# Substitutions in an antibody Fv against a Lachnospiraceae acyl carrier protein

Target, acyl carrier protein from Lachnospiraceae: MKDVKGTIIKIIAEYLDKEEAEISPTATFSEIGLDSLDIMELVMQMQEELDCKIELSQEITTIDKLVELIEKQ

Starting Fv, with heavy and light chains each numbered sequentially: VH: QVQLVQSGAEVKKPGASVKVSCKASGYTFTDGLLNWMRQAPGQGLEWMGWIRINKGTTTYADKFQGRVTFTLDTSISTAYMELSRLRSDDTAVYYCARLEVDEDTWEISEIWGQGTLVTVSS VL: DVVMTQSPLSLPVTLGQPASISCRSSQSLRGSNGGSYLHWYLQKPGQSPQLLIYEVSNRASGVPDRFSGSGSGTDFTLKISRVEAEDVGVYYCMQFLFSSSTFGQGTKLEIK

Structure prediction before any mutation:
């Protein structure tokens, strides 16, 4: 089993050049410094790393919601 | 409707600078990428660089590095491109274009300004 | 810099017939994630350019389905299944990769 949440946090932390502990999974992407272009780029990397398809929607505004989306697949 | 409205045409002498504005109408800048392009008379499009609206970070095409500066005033939803040490071959229509992602559909859209003619002649 | 080469540079087409424009890049446009960052633009006479196709094959909002894009790596194609009078203008391909962009030299489409 892959650790979806841990993998997503690692990818985002590397992208932002921050420690994983600095990445709040309950904050919005905007609040952690990611704009919509950042999210599209990160999602492509997440799909490759997790070997899954991610279909974003208006409701997916935080890491926790993204993890929930992926784990239900 | 959302539009990008650019400042009016300018006539400049060689060696001067020009500052072209690009104002978003219909909503405030939130995020996205603002490209600057130019098109000399009868020629194709040339990319000058971009600025990330949310971050303020810039990338300039090598040809313009050292002569061009992009800035933002997000309080009035306006971007600026300043080109210095103008030459006659800088005569062109200058465009701003905003690339953005629709957060509801995650589709890409891009809106172009109407263009600003800058004429450089002695 | 990545050089984008279009062909043909001039494309006279009979109204109602198909048209095809080729774009070739000097190096692969495939990103590290497997995606391709190739866009197509149309500049109609007297107008600003407009985005037609993004990321090779996705139509921008409001673009008719007679426009389609295809290709991968270094070779890309824009097709118009049935040319209409409003399609007249100059078509550009553009790459957006590794924090830079370049345009092809343009293909002028006109009704003969």

All structures and binding effects reported here were computed rather than measured in the laboratory.

## 1. Light N58K

Light N58K, in CDR-L2, was a large predicted gain for binding and became the running best. The starting design could not be placed reliably on the target, whereas the variant formed a salt bridge from light K58 to target E55. Lysine's reach and positive charge probably helped fix the orientation.

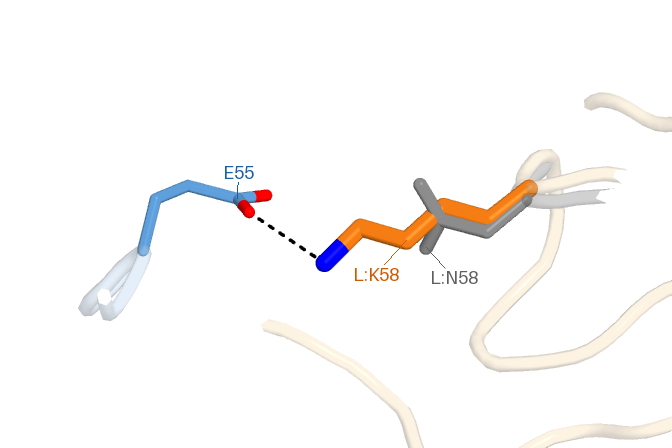
Light N58K near target E55, with the old side chain gray, the new one orange and target residues blue. In every panel, a dashed line is a polar contact in that particular model; the text counts only contacts that most of the models share.

## 2. Heavy L99Y

In the heavy L99Y variant, the modelled hold on the target was essentially unchanged, and leucine was retained in CDR-H3. Tyrosine rested against target L37, which leucine had only grazed. Heavy V101 gained contact with target M40 and light N33 with target C52, but light F96 left target M40, possibly offsetting these additions.

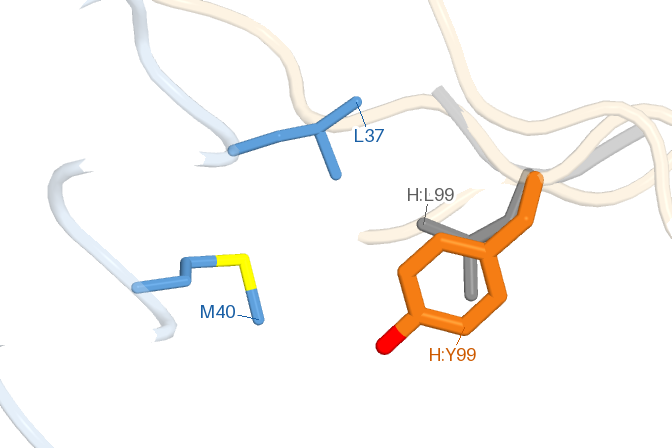
Heavy L99Y with target L37 and M40.

## 3. Heavy G32I

Heavy G32I, in CDR-H1, was expected to weaken the complex greatly. Both residues only brushed target L37, but the pose shifted. Heavy V101 lost its backbone hydrogen bond to target S36, and heavy V101 and W106 replaced light Y37 and F96 against target M40. The original arrangement may have lacked room for a branched side chain.

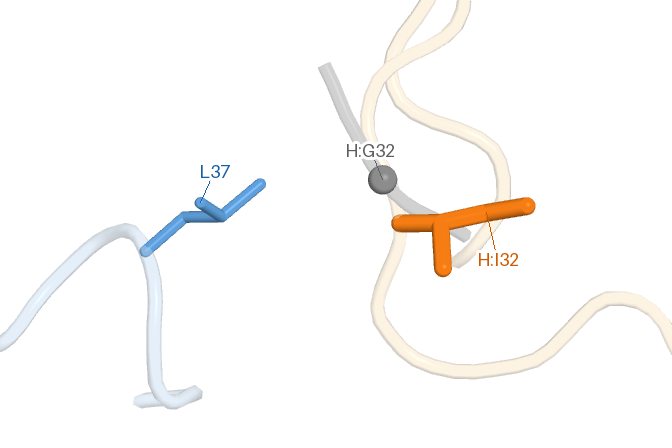
Heavy G32I beside target L37.

## 4. Heavy V101Q

Scoring heavy V101Q suggested much poorer binding. This CDR-H3 valine had lain against target S36 and L37, with its backbone hydrogen-bonded to that serine. The variant had no reliable pose, perhaps because the longer, polar glutamine fitted badly beside the target leucine.

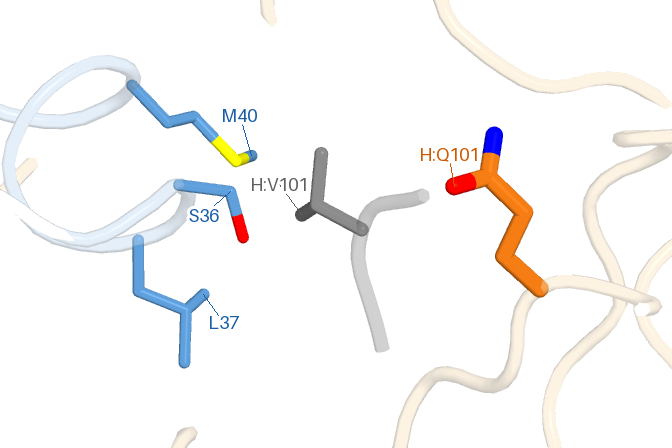
Heavy V101Q overlaid on the earlier pose, with target S36, L37 and M40.

## 5. Light N33D

With light N33D, the Fv was predicted to rank far below the running best. The CDR-L1 asparagine had skimmed target D51, C52 and K53. Aspartate kept no persistent contact, and light F96 lost its packing against target M40. Repulsion from target D51 was a plausible cause.

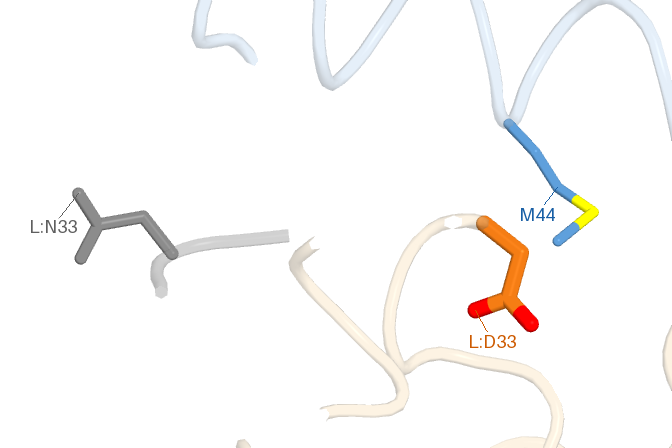
Light N33D in the variant's pose, with target M44.

## 6. Light F96W

When light F96W was introduced into the running best, predicted binding weakened. The CDR-L3 phenylalanine had covered target M40 and M44, whereas tryptophan met target L37 instead. Heavy V101 also replaced light Y37 against target M40. The larger ring apparently suited the methionine surface less well.

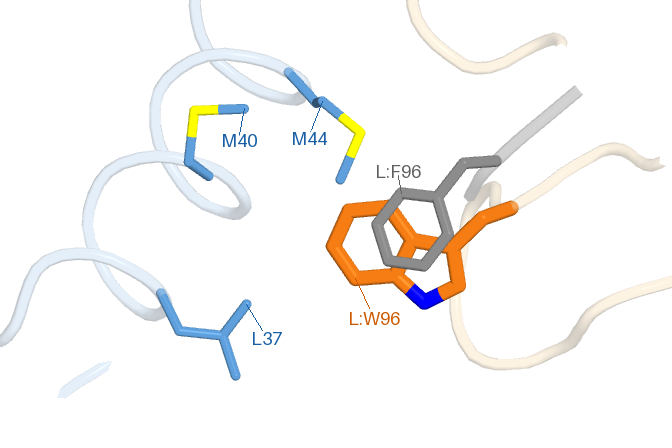
Light F96W with target L37, M40 and M44.

## 7. Heavy R52F

Heavy R52F, in CDR-H2, was a large computed loss for binding. Arginine had formed salt bridges with target D35 and D38 while leaning on target L37. Phenylalanine could offer a nonpolar surface but no countercharge, which probably explained why no dependable pose emerged.

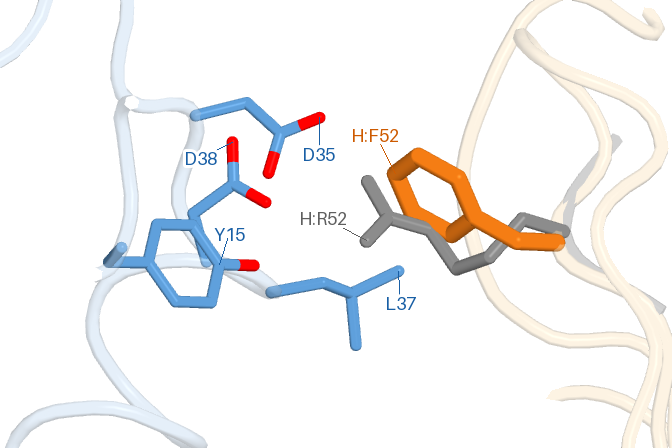
Heavy R52F overlaid on the earlier pose, with target Y15, D35, L37 and D38.

## 8. Heavy N54I

In the heavy N54I variant, the predicted hold on the target was much weaker. The CDR-H2 asparagine had hydrogen-bonded to target D35, which an isoleucine side chain cannot do. The disruption seemed to spread: heavy V101 lost its hydrogen bond to target S36, and light Y37 and F96 came away from target M40.

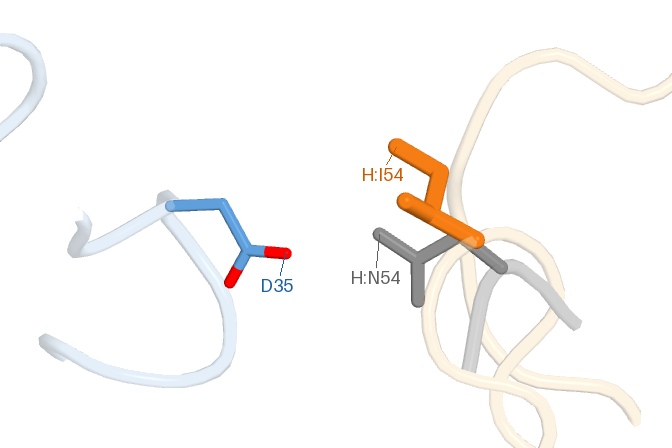
Heavy N54I beside target D35.

## 9. Light G35H

Light G35H, in CDR-L1, was expected to weaken the complex. Glycine had made glancing contact with target Q47, C52 and K53, of which histidine retained only Q47. The bulky imidazole may have been awkward here, although such marginal contacts explained little.

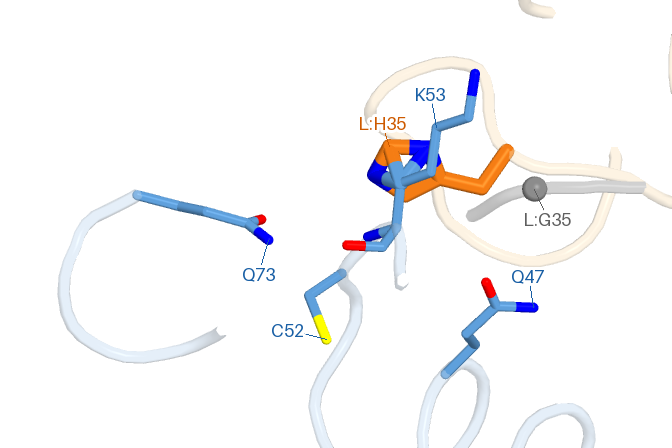
Light G35H with target Q47, C52, K53 and Q73.

## 10. Light S32V

Scoring light S32V suggested poorer binding. The faint contact between this CDR-L1 serine and target D51 disappeared, as did the packing of light F96 against target M40. A small hydroxyl group plausibly suited the acidic neighbourhood better than a branched hydrocarbon.

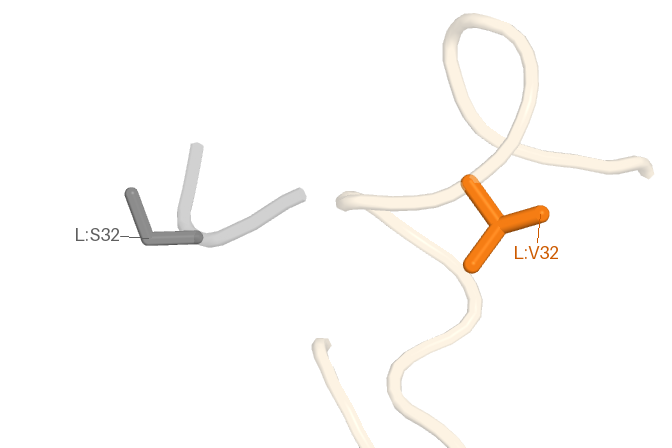
Light S32V in the variant's pose, with no target residue close enough to draw.

## 11. Heavy E103Y

With heavy E103Y, the computed ranking fell far below that of the running best. The CDR-H3 glutamate had only grazed target S36, yet the variant could not be placed with confidence. That slight contact did not account for so large an effect.

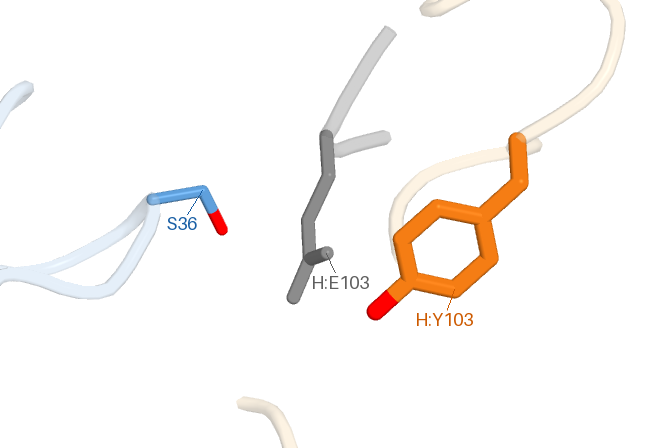
Heavy E103Y overlaid on the earlier pose, with target S36.

## 12. Light L97S

When light L97S was introduced, predicted binding improved, and the substitution joined light N58K in the running best. Leucine and serine alike made only marginal contact with target M44, so no new interaction at this position explained the gain. A smaller side chain may have eased crowding in CDR-L3.

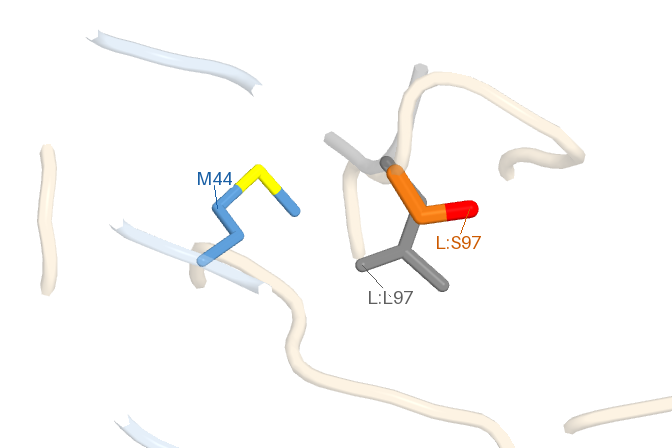
Light L97S beside target M44.

## 13. Light S97W

Light S97W was a large predicted loss for binding. Tryptophan pressed against target M44, which serine had scarcely reached, and heavy V101 and E103 gained packing with target M40 and S36, respectively. However, the salt bridge from light K58 to target E55 broke. Bulk here apparently added local contact at the expense of a more valuable interaction.

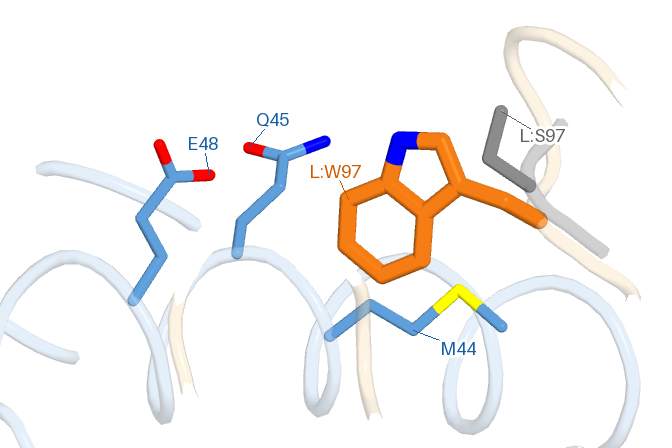
Light S97W with target M44, Q45 and E48.

## 14. Light F96V

In the light F96V variant, the modelled hold was far weaker. Valine lost phenylalanine's contact with target M40, light F98 left target M44, and light K58 parted from target E55. A new salt bridge from heavy R52 to target E41 did not compensate. Together with step 6, this suggested that the site was sized for phenylalanine.

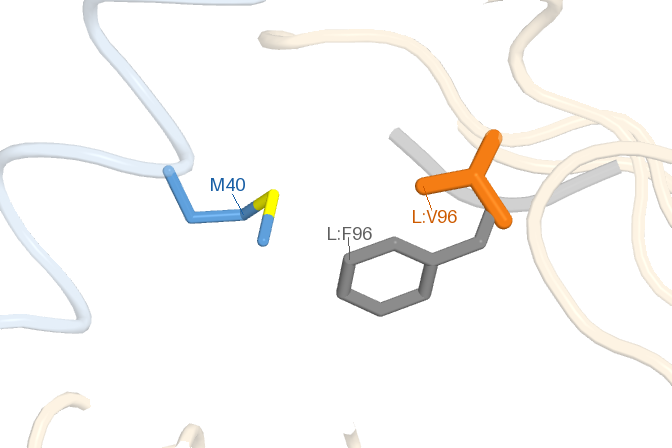
Light F96V beside target M40.

## 15. Light G35A

Light G35A was expected to leave the complex about as stable and was not carried forward. In this background, neither glycine nor alanine engaged the target consistently. A hydrogen bond appeared between the backbones of heavy D104 and target Q58, without evident benefit.

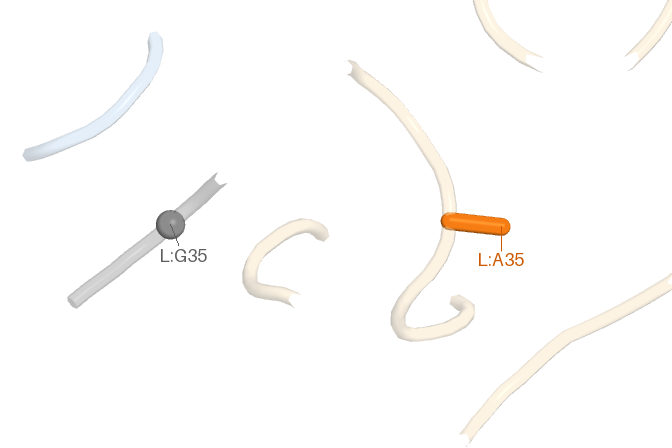
Light G35A in the variant's pose, with no target residue within drawing range.

## 16. Light G35P

With light G35P, the Fv was predicted to rank alongside the running best, which kept its glycine. Proline added contact with target M44, and the backbone bond between heavy D104 and target Q58 appeared again. The position seemed to tolerate compact residues, although the larger histidine had been tested only before light L97S.

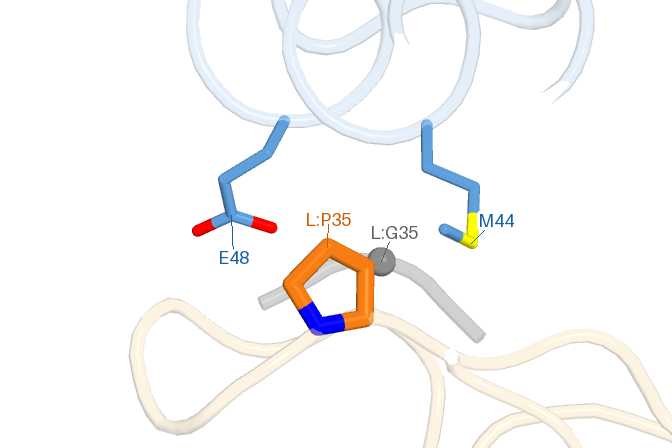
Light G35P with target M44 and E48.

## 17. Light G34E

Introducing light G34E into CDR-L1 improved computed binding and gave a new running best. Glycine had lacked a stable partner, and glutamate only brushed target M44, Q45 and E48. The benefit was probably indirect, through loop positioning: light R30 gained a salt bridge with target D51, and the light G31 backbone hydrogen-bonded to target E48. The backbones of heavy D104 and target Q58 also paired, as they had in the neutral steps 15 and 16.

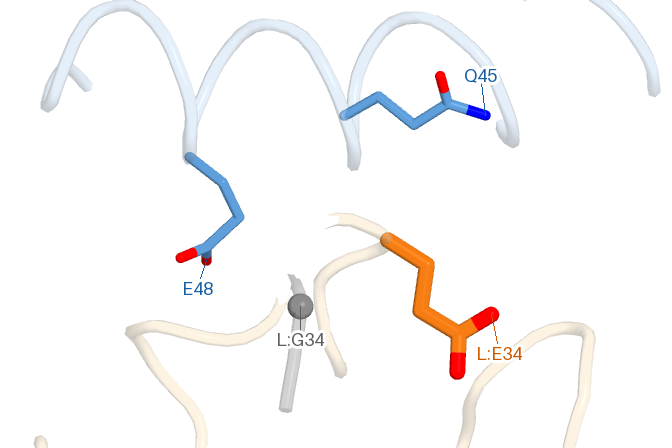
Light G34E with target Q45 and E48.

## 18. Light E34R

Light E34R was a predicted loss for binding, so glutamate was retained. Arginine replaced glutamate's faint contacts with a salt bridge to target D51, but light R30 lost that same partner. The hydrogen bond from light G31 to target E48 and the contact of light F96 with target M44 also disappeared. The arginines may have competed for the aspartate, unsettling the loop.

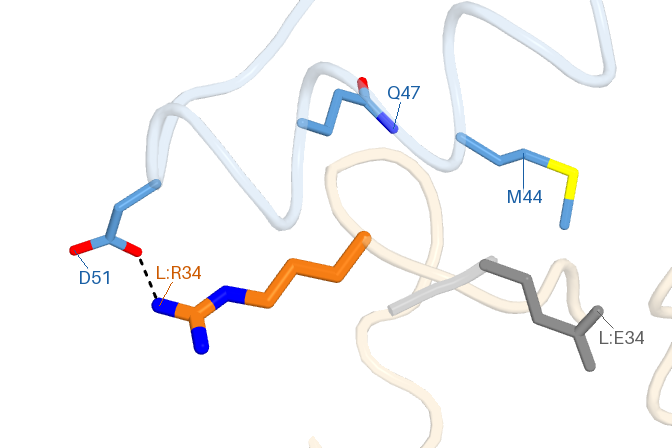
Light E34R in the variant's pose, with target M44, Q47 and D51.

## Final design and predicted preferences

The best design combined light N58K, L97S and G34E and was predicted to bind far better than the start.

Final sequence: VH: QVQLVQSGAEVKKPGASVKVSCKASGYTFTDGLLNWMRQAPGQGLEWMGWIRINKGTTTYADKFQGRVTFTLDTSISTAYMELSRLRSDDTAVYYCARLEVDEDTWEISEIWGQGTLVTVSS VL: DVVMTQSPLSLPVTLGQPASISCRSSQSLRGSNEGSYLHWYLQKPGQSPQLLIYEVSKRASGVPDRFSGSGSGTDFTLKISRVEAEDVGVYYCMQFSFSSSTFGQGTKLEIK

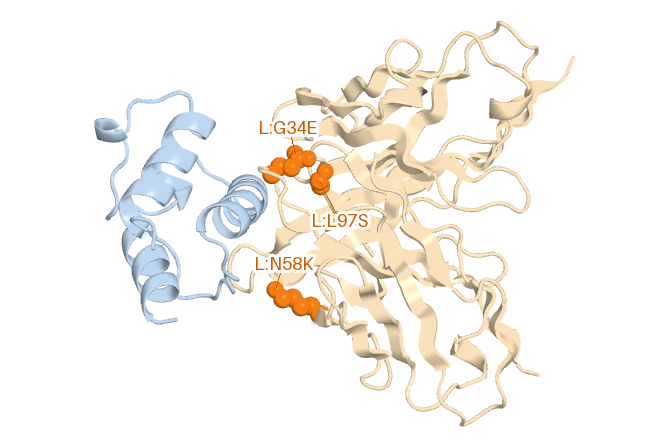
The final complex, with the target pale blue, the Fv pale orange and side chains that differ from the start as orange spheres.

The predictions favored nonpolar packing on the target's helical L37, M40 and M44. Heavy L33 and V101 covered the leucine, while heavy I108 and the aromatic light Y37, F96 and F98 covered the methionine surface. Heavy W106 extended the packing to target S36, I39, L56 and S57.

Around this patch, they favored positive charges and hydrogen-bond donors facing the target's acidic residues: heavy R52, N54 and K55 at target D35 and D38, light K58 at target E55, and light R30 at target E48 and D51. Positions with little direct contact also mattered, with small residues preferred at heavy 32 and light 97, compact ones at light 35, neutral polar ones at light 32 and 33, and glutamate at heavy 103 and light 34.

The predictions disfavored hydrophobic replacements for heavy R52 or N54, glutamine at heavy 101, and either enlarging or shrinking light F96. They also argued against new contacts that displaced established salt bridges, as with tryptophan at light 97 or arginine at light 34.